Side-chain replacements in a minibinder against a Bacteroidota cyclic nucleotide-binding domain-containing protein

The target, a cyclic nucleotide-binding domain-containing protein from Bacteroidota, is represented by this sequence: MVMTEKSTEEYLIDIFKLKEAPKDKEWQDLLEHAHLRTFKKNEVILKQHLRFTDVLFVAEGILASEFTMKDKTVIGRFFTPQNLCTNFDSLLNQTVSQYKVVSMTSCKVIAISASQFMEYYYNGSSVGKILRKIVLEIITEDIWMTNVKLMYQKPEMIAFMQQHYPEIVREVPYKYVALFLGITPEAYSRILKKGYERTLLKS

The starting design is a helical minibinder of 73 residues: MNKSLRELMAIYLARILKRNSHNLKTMYDIAERKKKLARFIFPDDEEEAEKTIEDLEKVTKKSIKEAEKRLKQ

Predicted complex (target, then binder):
Amino acid sequence: MVMTEKSTEEYLIDIFKLKEAPKDKEWQDLLEHAHLRTFKKNEVILKQHLRFTDVLFVAEGILASEFTMKDKTVIGRFFTPQNLCTNFDSLLNQTVSQYKVVSMTSCKVIAISASQFMEYYYNGSSVGKILRKIVLEIITEDIWMTNVKLMYQKPEMIAFMQQHYPEIVREVPYKYVALFLGITPEAYSRILKKGYERTLLKS
Amino acid sequence: MNKSLRELMAIYLARILKRNSHNLKTMYDIAERKKKLARFIFPDDEEEAEKTIEDLEKVTKKSIKEAEKRLKQ
Repeated sequence: MVMTEKSTEEYLIDIFKLKEAPKDKEWQDLLEHAHLRTFKKNEVILKQHLRFTDVLFVAEGILASEFTMKDKTVIGRFFTPQNLCTNFDSLLNQTVSQYKVVSMTSCKVIAISASQFMEYYYNGSSVGKILRKIVLEIITEDIWMTNVKLMYQKPEMIAFMQQHYPEIVREVPYKYVALFLGITPEAYSRILKKGYERTLLKS
Repeated sequence: MNKSLRELMAIYLARILKRNSHNLKTMYDIAERKKKLARFIFPDDEEEAEKTIEDLEKVTKKSIKEAEKRLKQ
């Protein structure tokens, strides 16, 4: 049963981009506090209007942040394998989250409590250094993506996603990608088809 | 486009403050939260954190001034 599936440690090695399992005491402590969770498609993983008390690392599958107000749903961001997922503003200010996190596919995540994450982040050595690097990368990517969404026309934004996030374009139901882009599913489909036709004509 | 994280954070803050220019308290709260985030992401690079905070403060002052003018009308 378990012999062919990845362990929490094997997932963390991959997520942390390590060549092999560290043998230091801080790594062993992390393994005691890190918990593998499995979710089916369309499950709520982190609830809207509650404090996020966990920090998640995506092991398999795709998650999204979802915000619903006045019957309108917006997708704020997708999270893919190796991504860190939490609401940092909520975590840092000890406030409730204005969005929830939902699975877009079946998924596996590694969960660490927010308090333990912060302990490693500020006071850790080997694990702390890795977490600081991951946090900088994910926040940089998040700010970058947000500004790209503000600057690009929709066809440019879709081309950007195809280039940098092909797994999202391929695996997430296109209606949710359209919600992320702020366009109709029909408009999204038309733009995708036009790009494919241009590629065929050039070949 | 190879804008630095510091530049991207400043652009992002400017836009959010503009969208909230009807409420000065909300603008200050947003600015403080983003400055806190800047300190969080550079725990080992005090110089980059300070440069980032300076840029965010410039954006905040400009945005508050513009909002104050609008609210006086």

The site on the target is mostly helical. Phe88, Leu92, Met118, Tyr121, Tyr122, Val135, Leu136 and Ile139 form a hydrophobic patch, bordered by Asp89, Asn93 and Arg132. The surface continues along Thr140, Ile143, Trp144, Thr146 and Asn147 to Leu150 and Met151. The binder lays its first helix along this stretch and covers the patch with its second helix and the following loop. Throughout, residues numbered 88 or higher belong to the target, and the rest to the binder.

All structures and outcomes here are computed, with a model's assessment of the interface standing in for measurement. Each round alters the running best, initially the starting design, and is compared with it.

The first round makes Met9Trp/Lys34His/Ile41Trp. Met9 rests on the target's Ile143 and Ile41 on Ile139, while Lys34 has no lasting partner. The variant ranks far worse and is set aside. Trp9 still meets Ile143, His34 stays free, and Trp41 spreads over Leu136, Ile139 and Ile143, while the binder's Tyr12 loses Ile143. Two large indole rings converging on one target residue may crowd the interface.

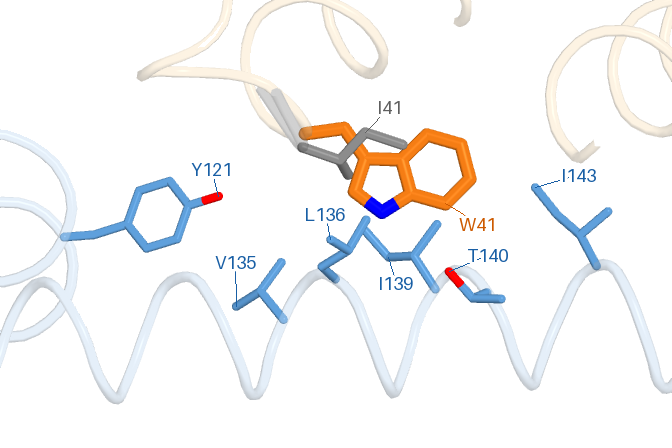
Ile41Trp near target Leu136, Ile139 and Ile143, with the old side chain gray, the new one orange and target residues blue. Here and below, any dashes link polar atoms that lie close in one sampled model; only those that persist from model to model count as bonds in the text.

Round two tries Leu8Gln/Leu37Phe. Leu8 lies against the target's Trp144 and has a backbone hydrogen bond to Asn147; Leu37 only grazes Leu92 and Ile139. By the model, this design is far less likely to bind, and it is dropped. No reliable bound arrangement emerges. Glutamine may be too polar for the tryptophan surface, or phenylalanine too bulky at position 37.

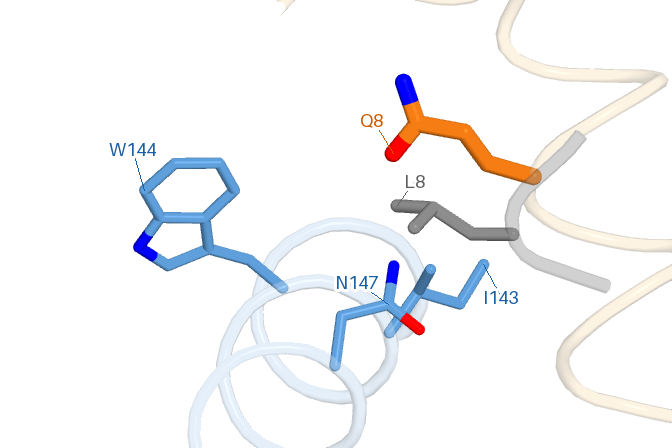
Leu8Gln with target Ile143, Trp144 and Asn147.

In round three, Arg33Ser/Ile41Val alters the second helix, where Arg33 brushes the target's Asp89 and Asn93 and Ile41 sits on Ile139. The pair ranks better and becomes the running best. Ser33 hydrogen-bonds to Asp89, Val41 keeps Ile139, and the binder's Met1 now reaches Trp144. Shorter side chains may let the helix settle more comfortably, though neither replacement can be credited alone.

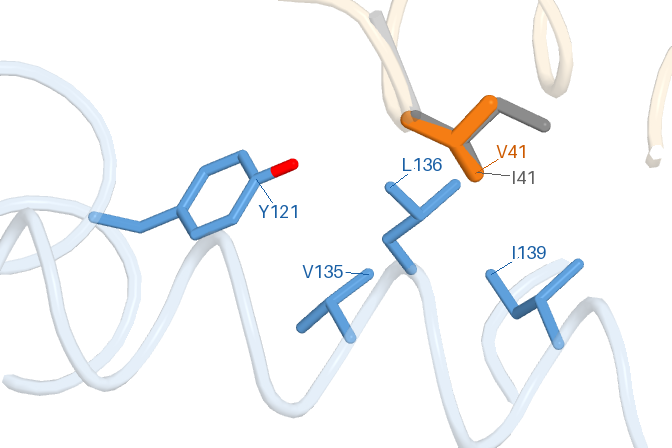
Ile41Val with target Val135, Leu136 and Ile139.

Round four makes Tyr12Asn/Ser33Arg. At this point Tyr12 touches the target's Thr146, and Ser33 has its hydrogen bond to Asp89. The ranking is about the same, so the running best stands. Asn12 meets Ile143, while Arg33 contacts Asn93 and forms a salt bridge with Asp89. The binder's Lys36 gains a hydrogen bond to the backbone of Leu92, but Lys34 loses a bridge it had formed with Asp89. Trading one salt bridge for another plausibly yields little.

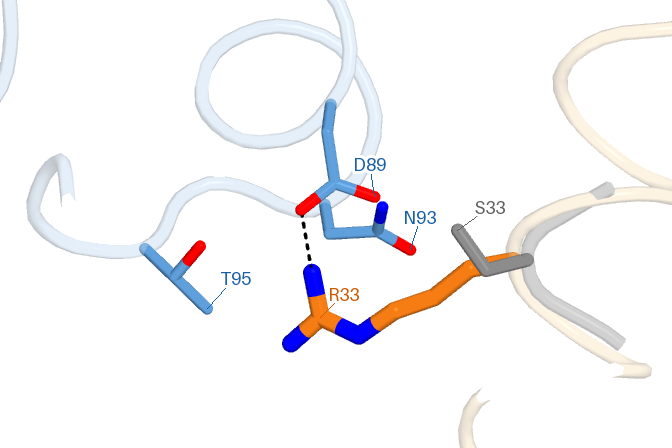
Ser33Arg with target Asp89, Asn93 and Thr95.

Leu8Phe/Phe40Met follows in round five. Leu8 adjoins the target's Trp144, and Phe40 nestles among Phe88, Leu92, Met118, Tyr121, Tyr122, Val135 and Ile139, with a backbone hydrogen bond to Tyr121. The variant underperforms badly in silico and is discarded. The model cannot place it with confidence. Flexible methionine may fill this aromatic-lined pocket less well than a flat ring, but the added bulk at position 8 could also be responsible.

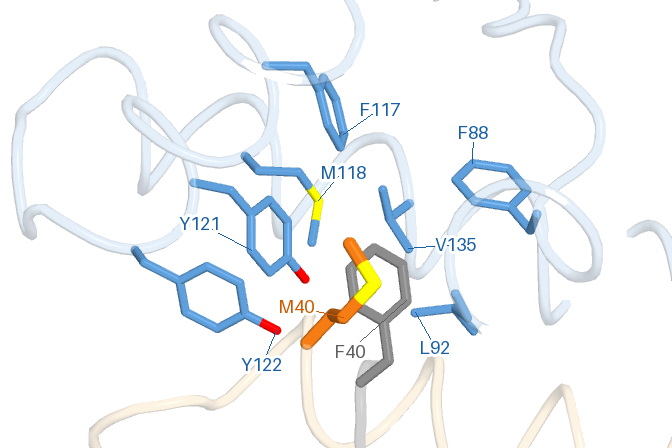
Phe40Met among target Phe88, Leu92, Met118, Tyr121 and Tyr122.

Round six combines Arg15Gln/Phe40Tyr. Arg15 lies along the target's Leu150 and Met151, and Phe40 occupies its pocket. Together the replacements are expected to hurt greatly, and neither is kept. The binder's position is again uncertain. Tyrosine adds only a hydroxyl, but burying one without a partner is costly, and glutamine may offer Leu150 and Met151 less nonpolar surface than arginine's long stem.

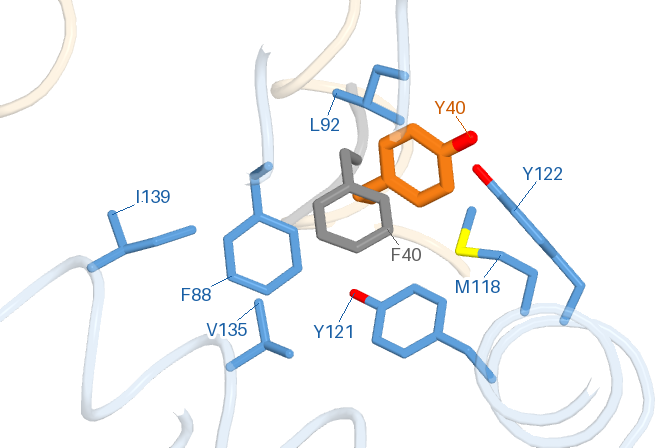
Phe40Tyr among target Phe88, Leu92, Tyr121, Tyr122 and Val135.

Round seven changes the first helix with Leu5Val/Leu8Phe/Ile11Gln. Leu5 touches the target's Ile139 and Thr140, Leu8 engages Trp144 and Asn147, and Ile11 skims Asn147. The design ranks far worse and goes no further. Val5 keeps only Thr140, Phe8 leaves its partners for Ile143, and the binder's Arg15 loses Met151. Gln11 does hydrogen-bond to Asn147, but that apparently cannot repay the disturbed packing.

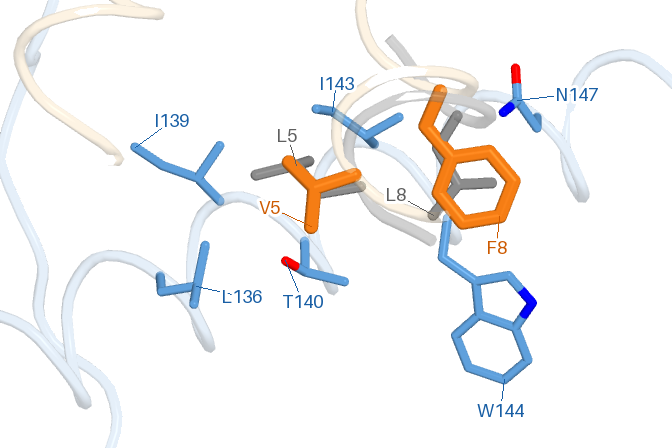
Leu8Phe and Leu5Val with target Ile139, Thr140, Ile143 and Trp144.

In round eight the replacements are Leu5Ile/Tyr12Thr/Leu37Lys. Leu5 contacts the target's Ile139 and Thr140, Tyr12 contacts Thr146, and Leu37 now rests on Ile139. Binding becomes much less likely by the model, and the running best is retained. With no dependable complex to inspect, the reasons are conjecture: lysine brings a charge toward a hydrophobic surface, and the beta-branched isoleucine and threonine may strain the first helix.

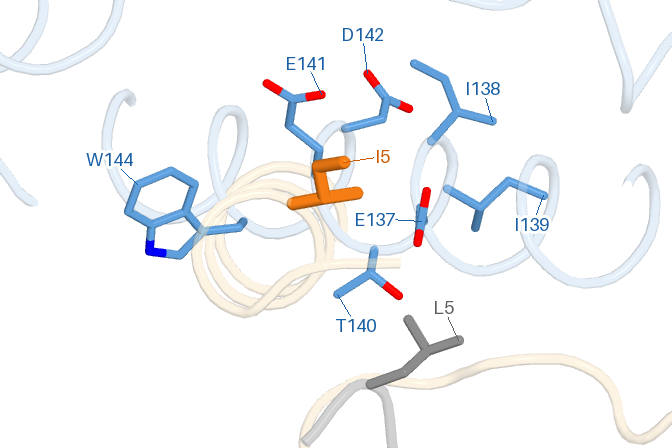
Leu5Ile, superimposed on the earlier design's pose, near target Ile139, Thr140 and Trp144.

Round nine makes Lys3Leu/Glu68Lys, in the binder's opening loop and third helix. Neither original residue has a persistent contact with the target. The variant ranks far worse and is left behind. The new residues make no steady contact either, yet Leu8 loses Trp144 and Asn147, and Met9 loses Ile143. Local contacts do not explain this; an indirect effect on the seating of the first helix is possible.

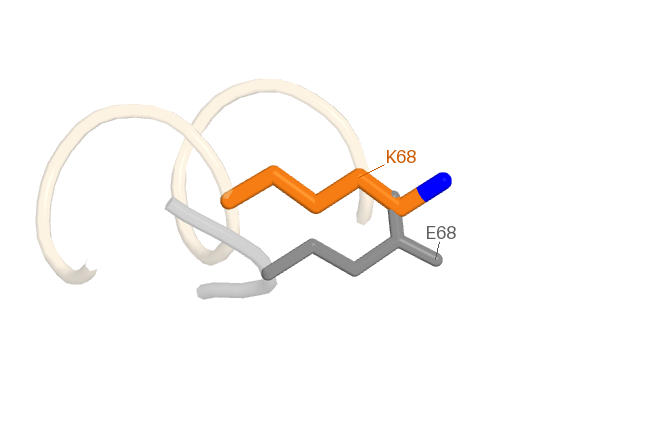
Glu68Lys, with no target residue near enough to be drawn.

Round ten pairs Ser33Arg/Pro43Val. Ser33 hydrogen-bonds to the target's Asp89, and Pro43, in the loop after the second helix, lies on Tyr121 and Arg132. This design outperforms the running best in silico and takes its place. Val43 keeps both partners and adds Tyr122, while Arg33 bridges to Asp89 and touches Asn93. Lys36 regains its bond to the Leu92 backbone, although Lys34 gives up Asp89 and Phe42 leaves Leu136. Since Arg33 brings no gain alongside Asn12 in round four, the wider loop packing is a plausible cause, but it is not tested alone.

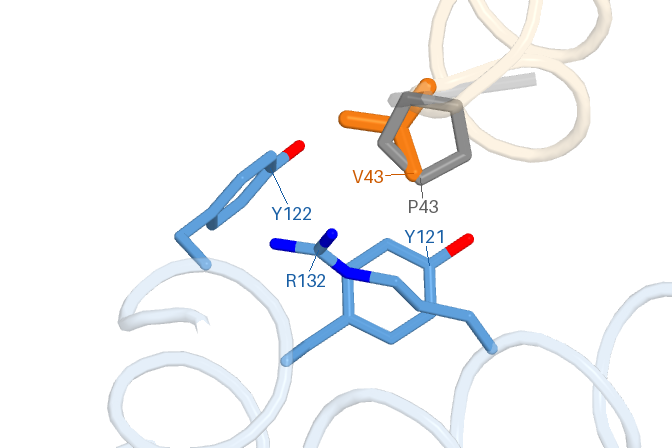
Pro43Val with target Tyr121, Tyr122 and Arg132.

Round eleven introduces Tyr12Asn/Arg15Leu/Val43Ile. Tyr12 touches the target's Thr146, Arg15 covers Leu150 and Met151, and Val43 meets Tyr121, Tyr122 and Arg132. The combination is expected to help, and all three replacements are carried forward. Asn12 lies against Ile143 and hydrogen-bonds to Asn147, Leu15 spans Asn147, Leu150 and Met151, and the binder's Arg19 reaches Leu150. Ile43 offers a larger side chain to the same partners. The gain may reflect closer chemical matching, amide to amide and hydrocarbon to hydrocarbon, with each share unknown.

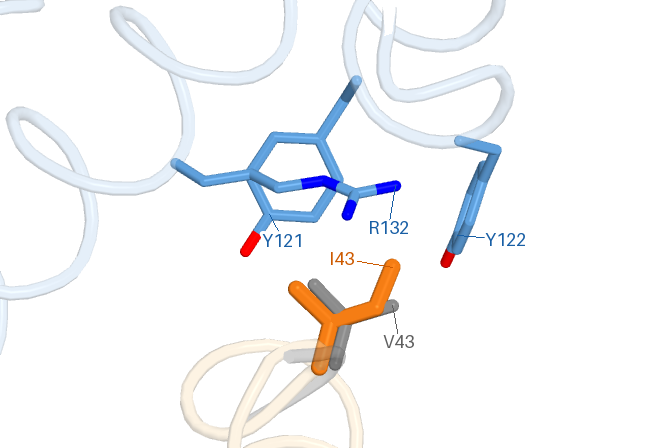
Val43Ile with target Tyr121, Tyr122 and Arg132.

Asn2Lys/Tyr28Lys, in round twelve, changes residues of the opening loop and second helix that have no regular target partner. The ranking is essentially unchanged, and the pair is not adopted. Neither lysine engages the target. The binder's Met1 loses Trp144, which suggests that this contact matters little.

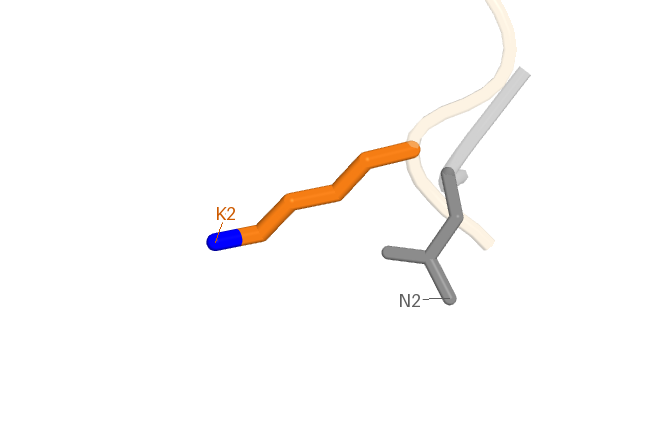
Asn2Lys, with no target residue within drawing range.

Round thirteen tests Leu5Tyr/Val41Trp. Leu5 sits on the target's Thr140, and Val41 on Leu136 and Ile139. The variant ranks worse, leaving the running best in place. Tyr5 shifts to Leu136 and Ile143, and Leu8 picks up Thr140. Trp41 reaches Phe88, Val135 and Ile139, while Phe40 loses Val135 and Arg33 loses Asn93. As in the first round, tryptophan at position 41 may be taking room from other binder residues.

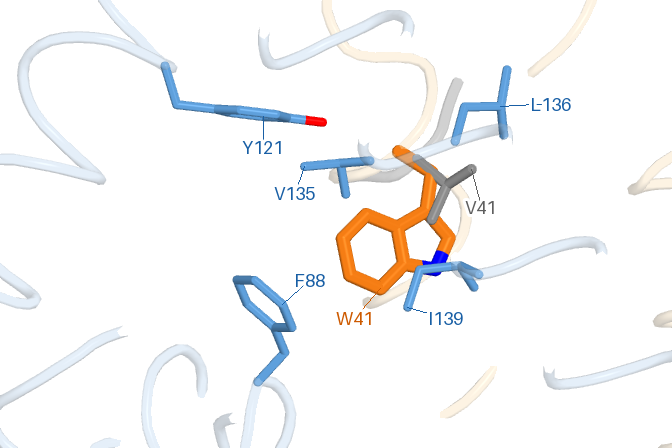
Val41Trp with target Phe88, Val135, Leu136 and Ile139.

Round fourteen makes Leu37Val's neighbor on the helix face, position 40, one of three changes: Leu8Phe/Arg19Ile/Phe40Val. Leu8 engages the target's Trp144 and Asn147, Arg19 touches Leu150 and hydrogen-bonds to its backbone, and Phe40 fills the hydrophobic pocket. The result underperforms by a wide margin in silico and is dropped. No trustworthy placement is found. Valine probably leaves the pocket partly empty, isoleucine has no side-chain hydrogen-bond donor, and phenylalanine may fit poorly at position 8.

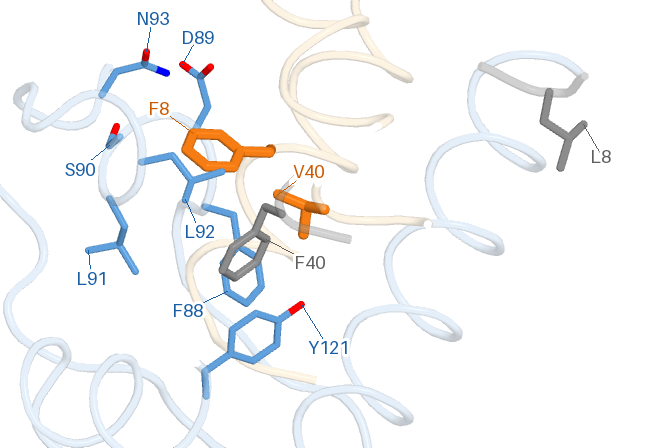
Phe40Val and Leu8Phe, superimposed on the earlier design's pose, with target Phe88, Leu92 and Tyr121.

In round fifteen, Leu37Val/Ile43Val shortens two side chains by a carbon each. Leu37 is in only glancing contact with the target's Leu92 and Ile139, and Ile43 lies on Tyr121, Tyr122 and Arg132. By the model the design is less likely to bind, and it is not kept. Val43 retains the same partners, Val37 and Phe40 both meet Ile139, and Val41 gains Val135. These added contacts do not explain the decline. Valine may fill the loop site less fully, or support the second helix less well than leucine.

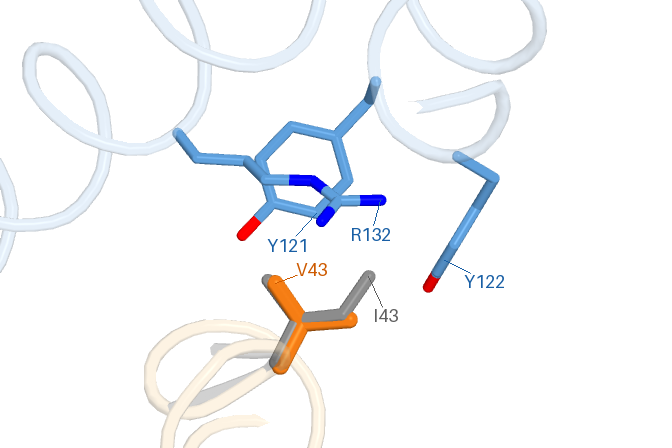
Ile43Val with target Tyr121, Tyr122 and Arg132.

Round sixteen brings Arg19His/Leu37Gln/Phe40Trp. Arg19 holds the target's Leu150, Leu37 borders Leu92 and Ile139, and Phe40 sits in its pocket. The variant ranks far worse and is set aside. Its bound geometry remains unresolved. The indole may be too large for the pocket, though a polar residue at 37 and a shorter one at 19 could contribute.

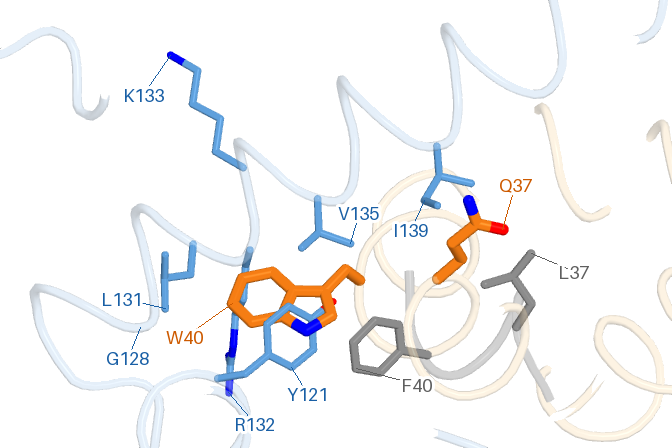
Phe40Trp and Leu37Gln, superimposed on the earlier design's pose, near target Tyr121, Arg132, Val135 and Ile139.

Round seventeen makes Leu15Phe/Asp44Gly. Leu15 covers the target's Asn147, Leu150 and Met151, and Asp44 forms a salt bridge with Arg132. The pair is expected to hurt severely and is not retained. The binder adopts a different pose, in which neither new residue keeps hold of the target. Removing a charge pair at one end of the interface while adding bulk at the other may unseat it.

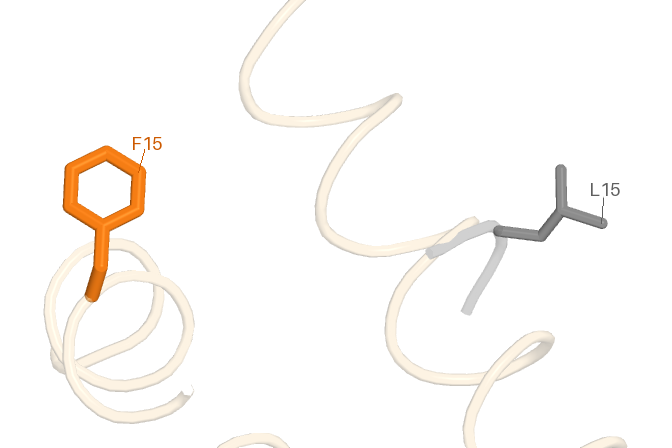
Leu15Phe, with the earlier binder superimposed on the variant's pose and no target residue near enough to be drawn.

The best of the series is the design from round eleven, which ranks far better than the start and has a confidently predicted interface. It differs from the start by Tyr12Asn/Arg15Leu/Ile41Val/Pro43Ile, position 33 having returned to arginine.

Its sequence is: MNKSLRELMAINLALILKRNSHNLKTMYDIAERKKKLARFVFIDDEEEAEKTIEDLEKVTKKSIKEAEKRLKQ

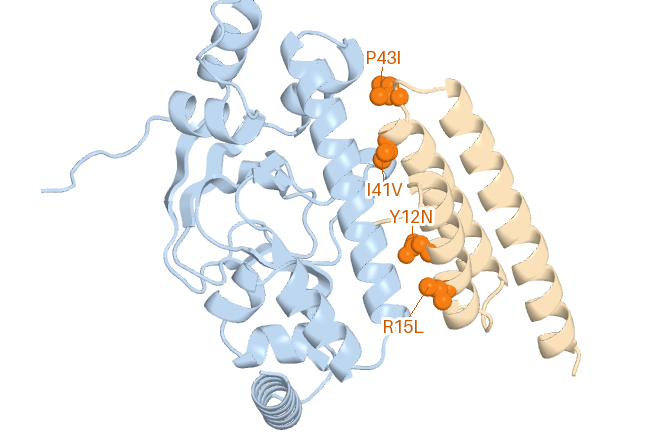
The whole final complex, with the target pale blue, the binder pale orange and side chains that differ from the start as orange spheres.

The predictions favor a binder with phenylalanine at position 40, seated among the target's Phe88, Leu92, Met118, Tyr121, Tyr122 and Val135. Around it they favor compact valine at 41 for Leu136 and Ile139, isoleucine at 43 for the two tyrosines, and leucine at 37. Polar residues line the rim, with Arg33 paired to Asp89, Asp44 paired to Arg132, and Lys36 hydrogen-bonded to Asn93 and the Leu92 backbone. Along the first helix, the preferred pattern is Leu5, Leu8 and Met9 against Thr140, Trp144 and Ile143, a small amide at 12 for Asn147, leucine at 15 for Leu150 and Met151, and arginine at 19 for the Leu150 backbone.

The predictions disfavor variants with methionine, tyrosine, valine or tryptophan at 40, tryptophan at 41, replacements of the leucines at 5, 8 or 37, or phenylalanine at 15 together with glycine at 44. Each of these appears only alongside other replacements, so individual blame remains an inference, and even positions outside the interface are not always free to vary. Overall, the model favors hydrophobic side chains sized to the available space over bulkier ones that touch more of the target.